Biochemist: How does this nanobody sit on CMP-N,N'-diacetyllegionaminic acid synthase?

Target sequence: MATDQAPKIPAIRHCILEVEKLSRRVYDVIVELDATSPLRTPDDIVEAVRLLEEKKVSNVITGAPARRSPYFNLVEINESGTAVLSKTLPNPVFRRQDAPKCYDMNASIYVWKRDTLIANDTVFFKDTQLYVMPIERSVDIDSELDFELVKLLIEKRRPHYDE

Starting nanobody: QVQLVESGGGLVQAGDSLRLACAASGITESIIAMGWFRQAPGKEREYIARIFWSSGGTYYADSVKGRYTISRDNAKNTAYLQMNSLKPEDTANYYCAALSAPIIGLILFANYYWGQGTQVTVSS

A model of the two together, with the target as the first chain:
Amino acid sequence: MATDQAPKIPAIRHCILEVEKLSRRVYDVIVELDATSPLRTPDDIVEAVRLLEEKKVSNVITGAPARRSPYFNLVEINESGTAVLSKTLPNPVFRRQDAPKCYDMNASIYVWKRDTLIANDTVFFKDTQLYVMPIERSVDIDSELDFELVKLLIEKRRPHYDE
Amino acid sequence: QVQLVESGGGLVQAGDSLRLACAASGITESIIAMGWFRQAPGKEREYIARIFWSSGGTYYADSVKGRYTISRDNAKNTAYLQMNSLKPEDTANYYCAALSAPIIGLILFANYYWGQGTQVTVSS
């Protein structure tokens, strides 16, 4: 899900060029939204764009605090069939809070400088920034279970009206 | 041609109030949000407040929360920043910004617009 964005870049680029041709305008920032992330808010979009502008970076991706740590409790099965941690640190880590903070990409919002998107087919750059979303707004609809979870979360979340 | 024009800056005493306005003209797409940034001499630009155009939802940086209020008049495409209990530390050039974007499917084609800035000087 989150790792599938790079193959879409050529199609997004084509769309940008056609829209700019038809509108006769050039746009500075491109935001791509994922259809299966129904709980993102307009706040998330604006804040992701602001992060790009404030930090003067090539792009912004979104994610949430990870449920597993590659340094502590996310494992791979190697060619020998042995379970090993997905990443190791030079020094041992015994508590999760002592490991580097990790995040799950949620593919909810991608923000790009236009020129970066035109010139490159990658999602990760030296300066890529992460906009952190709470886990409850990062739910993806991949299954009937996910759909039932989203219904529950929506029922708990009151519409926010400005007072 | 898109323009953001700030007004209302000036020289005031500590404890005073000022109201800044930012009028947007020439924008043909819907405004999504307008906001205010400030930059003191030798400092990096600080994001201080933002208002969503449709909902009116607001954000404030901790440095100004409780003292500044952002508002908008959608009909005039104008955002306002009411600044109360001003301190010498609030001295800065204040810039308005607007985010405007047409949406096609799941892609937003955005432009950020910036005003020229208006100086606020707070003397002790």

Structural biologist: Its CDR3 runs along a target strand, with L106, L108 and A110 forming backbone hydrogen bonds to target L33, V31, V29 and D28. CDR2 and the framework meet the helix carrying target D43, V46 and E47. Numbering is sequential along each chain, without an antibody scheme. All structures and binding outcomes here are computed, not measured.

Biochemist: What does F109L do in the binder's CDR3?

Structural biologist: Predicted binding is essentially unchanged, so the parent sequence stays. Leucine touches the same target residues as phenylalanine: I16, V19, Y27 and I30. This hydrophobic patch apparently doesn't require an aromatic ring.

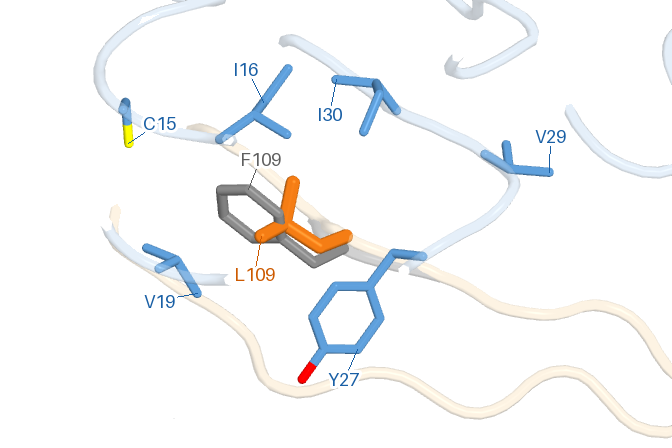
F109L beside target I16, V19, Y27 and I30, with the old side chain gray, the new one orange and target residues blue. Each close-up shows one of several predicted models, with close polar atoms joined by dashes; a bond that most other predictions lack is treated as absent in the text.

Biochemist: And next door, A110F?

Structural biologist: That variant is predicted to bind far worse and is dropped. Alanine rests against target V29 within the backbone pairing, whereas phenylalanine yields no reliable pose. The ring is probably too bulky there.

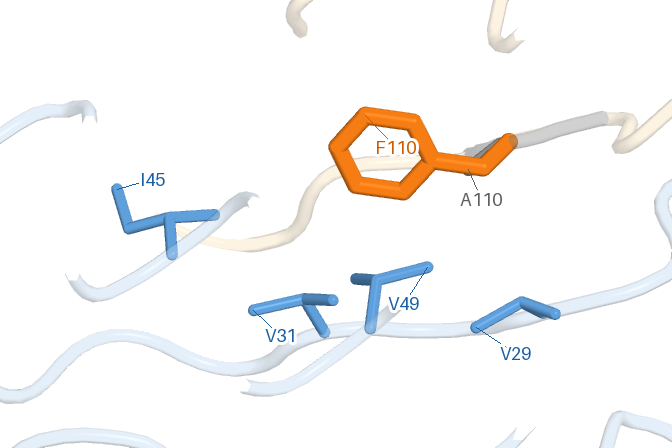
A110F with target V29, V31, I45 and V49.

Biochemist: What about I103R+I107Y, both in CDR3?

Structural biologist: Together they are predicted to boost binding greatly, and this becomes the parent sequence. Y107 keeps isoleucine's contacts with target I12 and C15 and also reaches E32. Position 103, previously without a stable partner, now puts a positive charge near target R40, which is hardly an obvious benefit. The broader tyrosine may help, but neither substitution is seen alone.

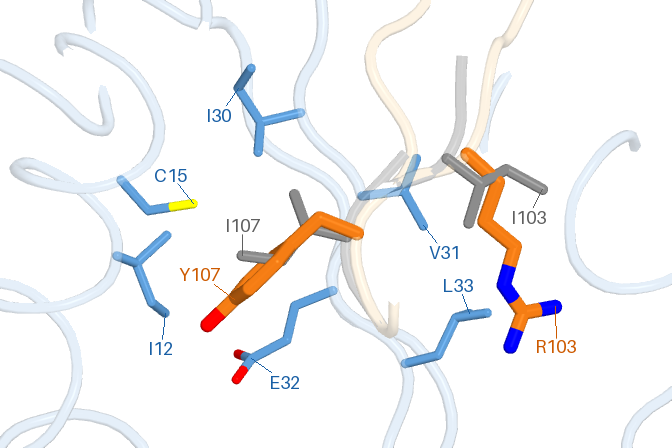
I103R+I107Y with target I12, C15 and E32.

Biochemist: Suppose CDR1 and CDR3 change together, with T28I+E29L+Y112V?

Structural biologist: The score is about level, and the parent sequence stands. The binder loses T28's hydrogen bond and E29's salt bridge to target R25, while V112 touches target E53 but no longer V49. Those contacts may be dispensable, or offset by a new hydrogen bond from Y107 to target E32.

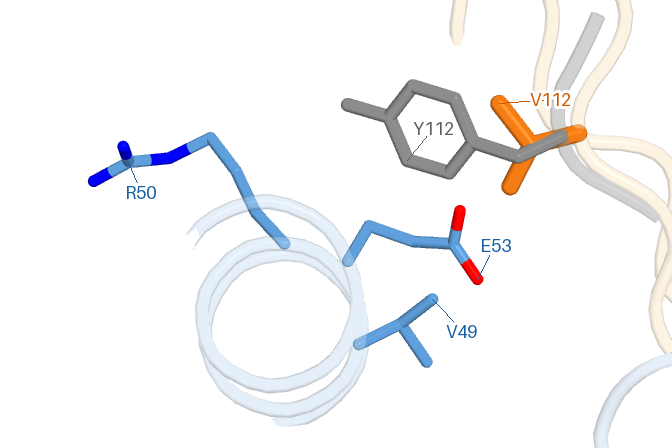
Y112V with target V49, R50 and E53.

Biochemist: How does F52N+L108Y+N111H fare?

Structural biologist: It is predicted to bind more tightly and becomes the parent sequence. In CDR2, N52 still lies against target D43 and V46 but adds a hydrogen bond to D43, a sensible pairing of amide and carboxylate. Y108 retains leucine's contacts with target V31, L33 and I45. H111 trades a hydrogen bond to target D28's backbone for one to R25. Framework contacts with target K56 also appear, so the credit can't be assigned.

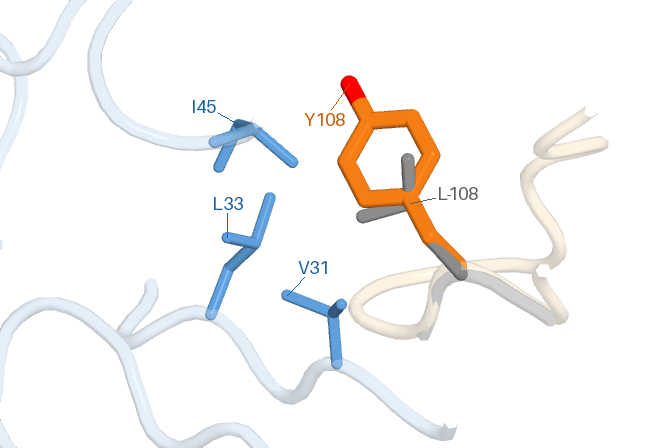
L108Y with target V31, L33 and I45.

Biochemist: What happens with N52L+R103L?

Structural biologist: Predicted binding is weaker, so neither is kept. L52 still touches target D43 and V46 but cannot hydrogen-bond, and binder S55 loses its bond to D43 too. L103 leaves target R40 without finding another partner, and L106's backbone bond to target L33 disappears. The lost hydrogen bonds plausibly contribute.

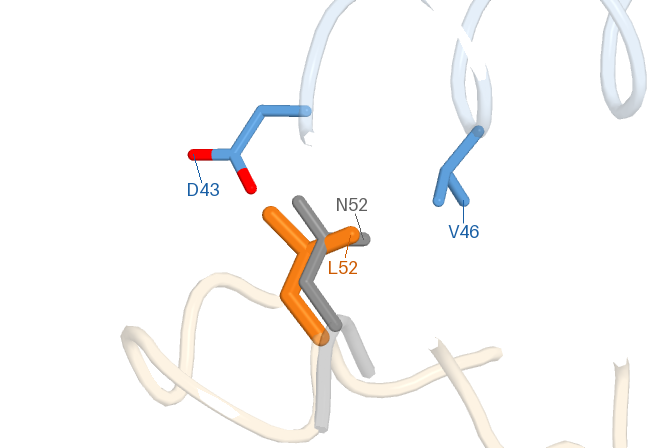
N52L with target D43 and V46.

Biochemist: And larger side chains in CDR3, L106Y+Y107W?

Structural biologist: The pair is inferior by the score and is set aside. Y106 reproduces leucine's contacts with target L33 and A35. W107 still meets target I12 and E32, but lacks the hydroxyl and loses the hydrogen bond to E32, which may be the cost.

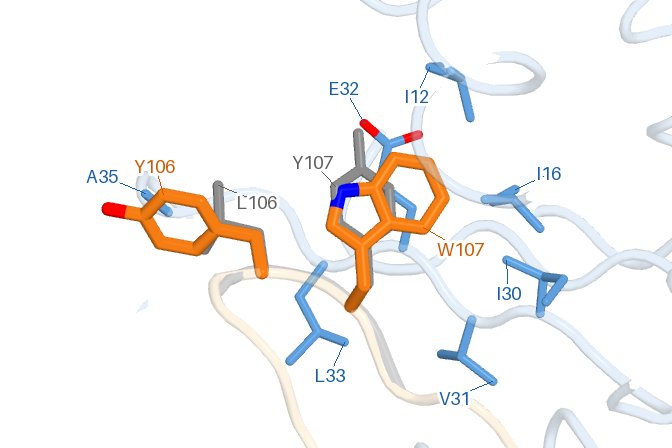
L106Y+Y107W with target I12, E32, L33 and A35.

Biochemist: What does Y59E do in CDR2?

Structural biologist: It is predicted to diminish binding sharply and is discarded. Tyrosine lies against target R50 and E54 and hydrogen-bonds to both, while glutamate only grazes target E47. The framework also lets go of target K56. A shorter, negative side chain probably suits this acidic helix poorly.

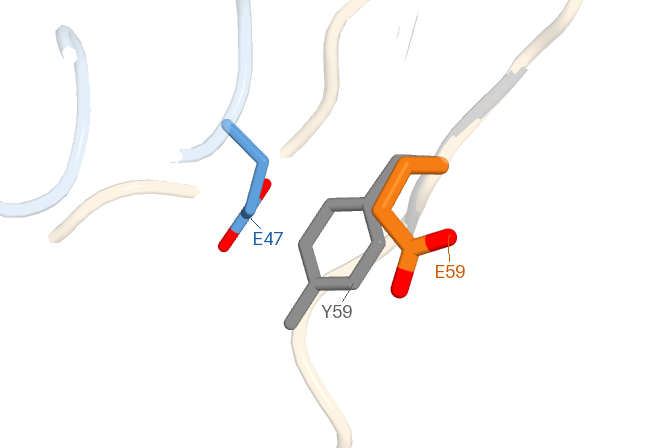
Y59E near target E47, with the old binder laid onto the new pose.

Biochemist: How about I104N+Y108F+F109I, all in CDR3?

Structural biologist: Predicted binding is much weaker, and the parent sequence remains. N104 loses the hydrophobic contact with target V19. The pose shifts, with F108's backbone pairing to target L33 instead of V31, and I109 reaching only target C15 and I16. The loop seems to slip along the strand, though no single substitution can be blamed.

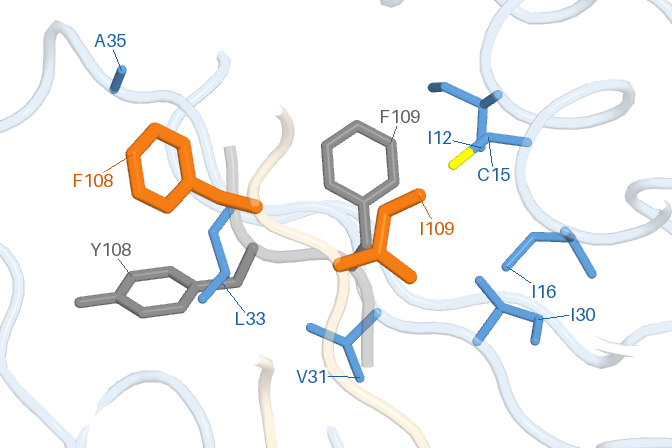
Y108F+F109I with target C15, I16, V31, L33 and A35, the old binder laid onto the new pose.

Biochemist: And the isomer swap L106I?

Structural biologist: It is predicted to bind worse, so leucine stays. The backbone bond to target L33 survives, but the side chain moves from target A35 to E32, and Y107 loses its hydrogen bond to E32. Branching close to the backbone may disturb that neighbor.

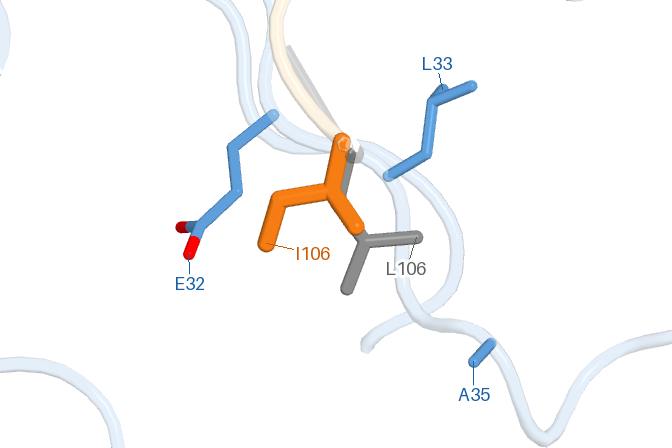
L106I with target E32, L33 and A35.

Biochemist: What comes of N52W+A110V?

Structural biologist: This variant is predicted to bind more weakly and isn't retained. V110 preserves alanine's contacts with target D28 and V29. W52 touches target V46 but loses D43, as does binder S55. The visible disruption is mainly around position 52, although this pair alone can't separate the effects.

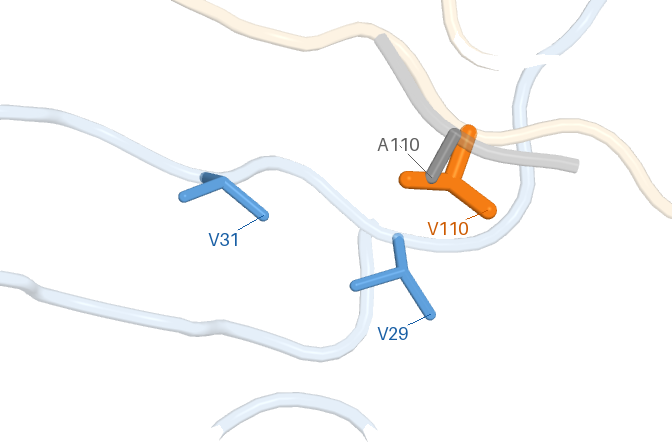
A110V with target V29 and V31.

Biochemist: And A33L+F109W, in CDR1 and CDR3?

Structural biologist: It is far inferior by the score, leaving the parent sequence in place. Binder position 33 touches target V46 either way. W109 adds target C15 to phenylalanine's contacts, yet I104 loses target V19 and N52 packs less against target D43. Either larger side chain could be crowding its neighbors.

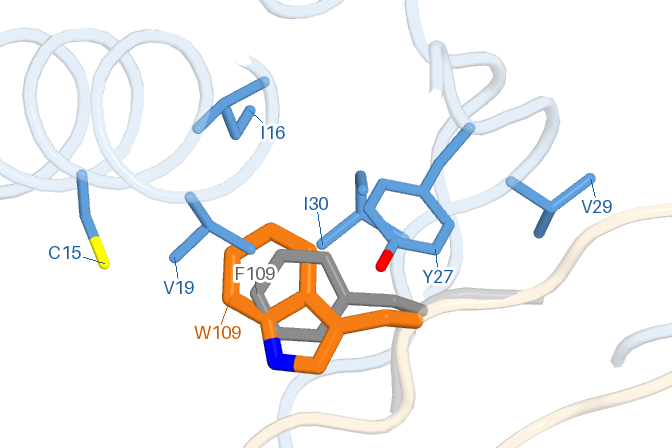
F109W with target C15, I16, V19, Y27 and I30.

Biochemist: What about Y59I+Y113H?

Structural biologist: They are predicted to diminish binding severely, and both are dropped. I59 only brushes target E47 and R50, without tyrosine's hydrogen bonds. At the end of CDR3, H113 loses the bond to target R25, and binder E29 loses its salt bridge there. As with Y59E, the framework releases target K56, suggesting that Y59 helps seat this side of the nanobody.

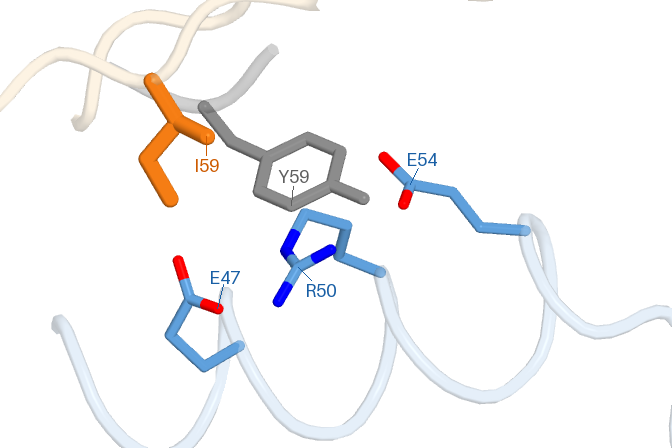
Y59I with target E47, R50 and E54.

Biochemist: And A110V by itself?

Structural biologist: It is predicted to bind better and becomes the parent sequence. The backbone bonds to target D28 and V29 persist, as does packing on V29. Binder F37 gains contact with target E53, while H111 loses its bond to target R25. These changes don't clearly explain the gain, but valine favors strands and may fill space where phenylalanine would not fit. This also implicates N52W in the earlier pair's decline.

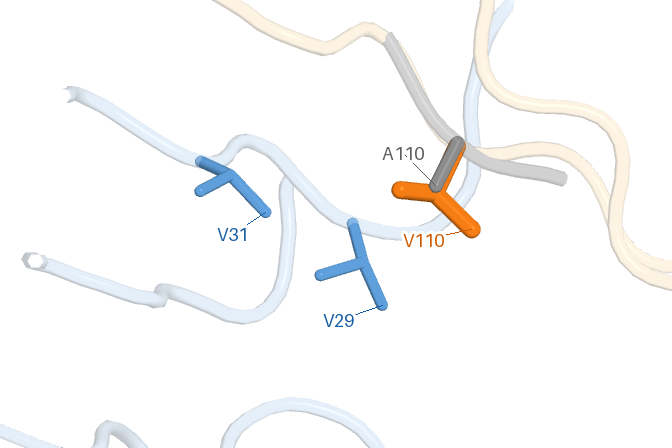
A110V with target V29 and V31.

Biochemist: How does L106G+Y108L+H111N compare?

Structural biologist: Predicted binding is about the same, so the parent sequence stays. G106 loses target A35 and L108 loses target I45, but both keep their backbone bonds. Where histidine bonded to target D28, N111 also bonds to R25 and the V26 backbone, perhaps compensating for the reduced packing.

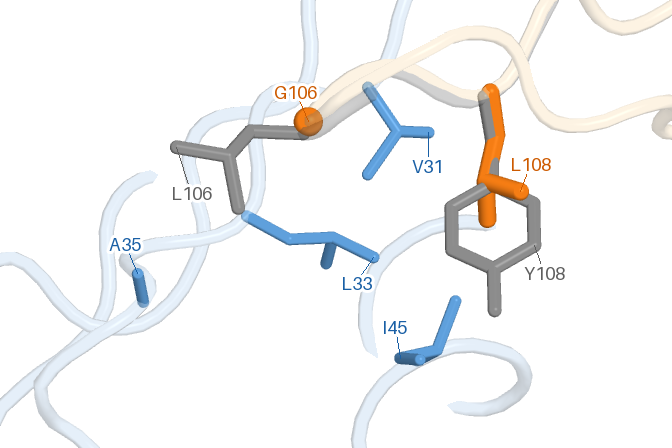
L106G+Y108L with target V31, L33, A35 and I45.

Biochemist: Which design comes out best overall?

Structural biologist: The one carrying F52N+I103R+I107Y+L108Y+A110V+N111H. It is predicted to bind far better than the start, with a confidently modelled interface.

Final nanobody: QVQLVESGGGLVQAGDSLRLACAASGITESIIAMGWFRQAPGKEREYIARINWSSGGTYYADSVKGRYTISRDNAKNTAYLQMNSLKPEDTANYYCAALSAPRIGLYYFVHYYWGQGTQVTVSS

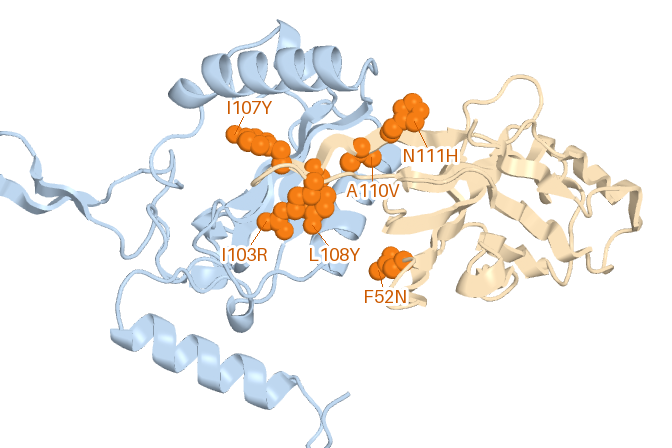
The final complex, with the target pale blue, the binder pale orange and side chains that differ from the start as orange spheres.

Biochemist: So what does this target want from a binder?

Structural biologist: The predictions favor a CDR3 whose positions 106, 108 and 110 pair with the target backbone from D28 to L33. Valine suits 110, leucine or tyrosine fits 108, and leucine is preferable to isoleucine at 106. Phenylalanine or leucine at 109, alongside I104, covers the hydrophobic patch around target V19, while Y107 supplies both a ring for target I12 and a hydroxyl for E32.

On the helix, the clearest preference is for Y59 against target R50 and E54, and a small polar residue at 52 appears to suit target D43. Binder R103 is retained, but its value is unexplained.

The predictions argue against phenylalanine at 110, glutamate at 59 and, probably, tryptophan at 52. Tryptophan at 107 or 109, isoleucine at 59 or 109 and asparagine at 104 also warrant caution, though each appears only in combination.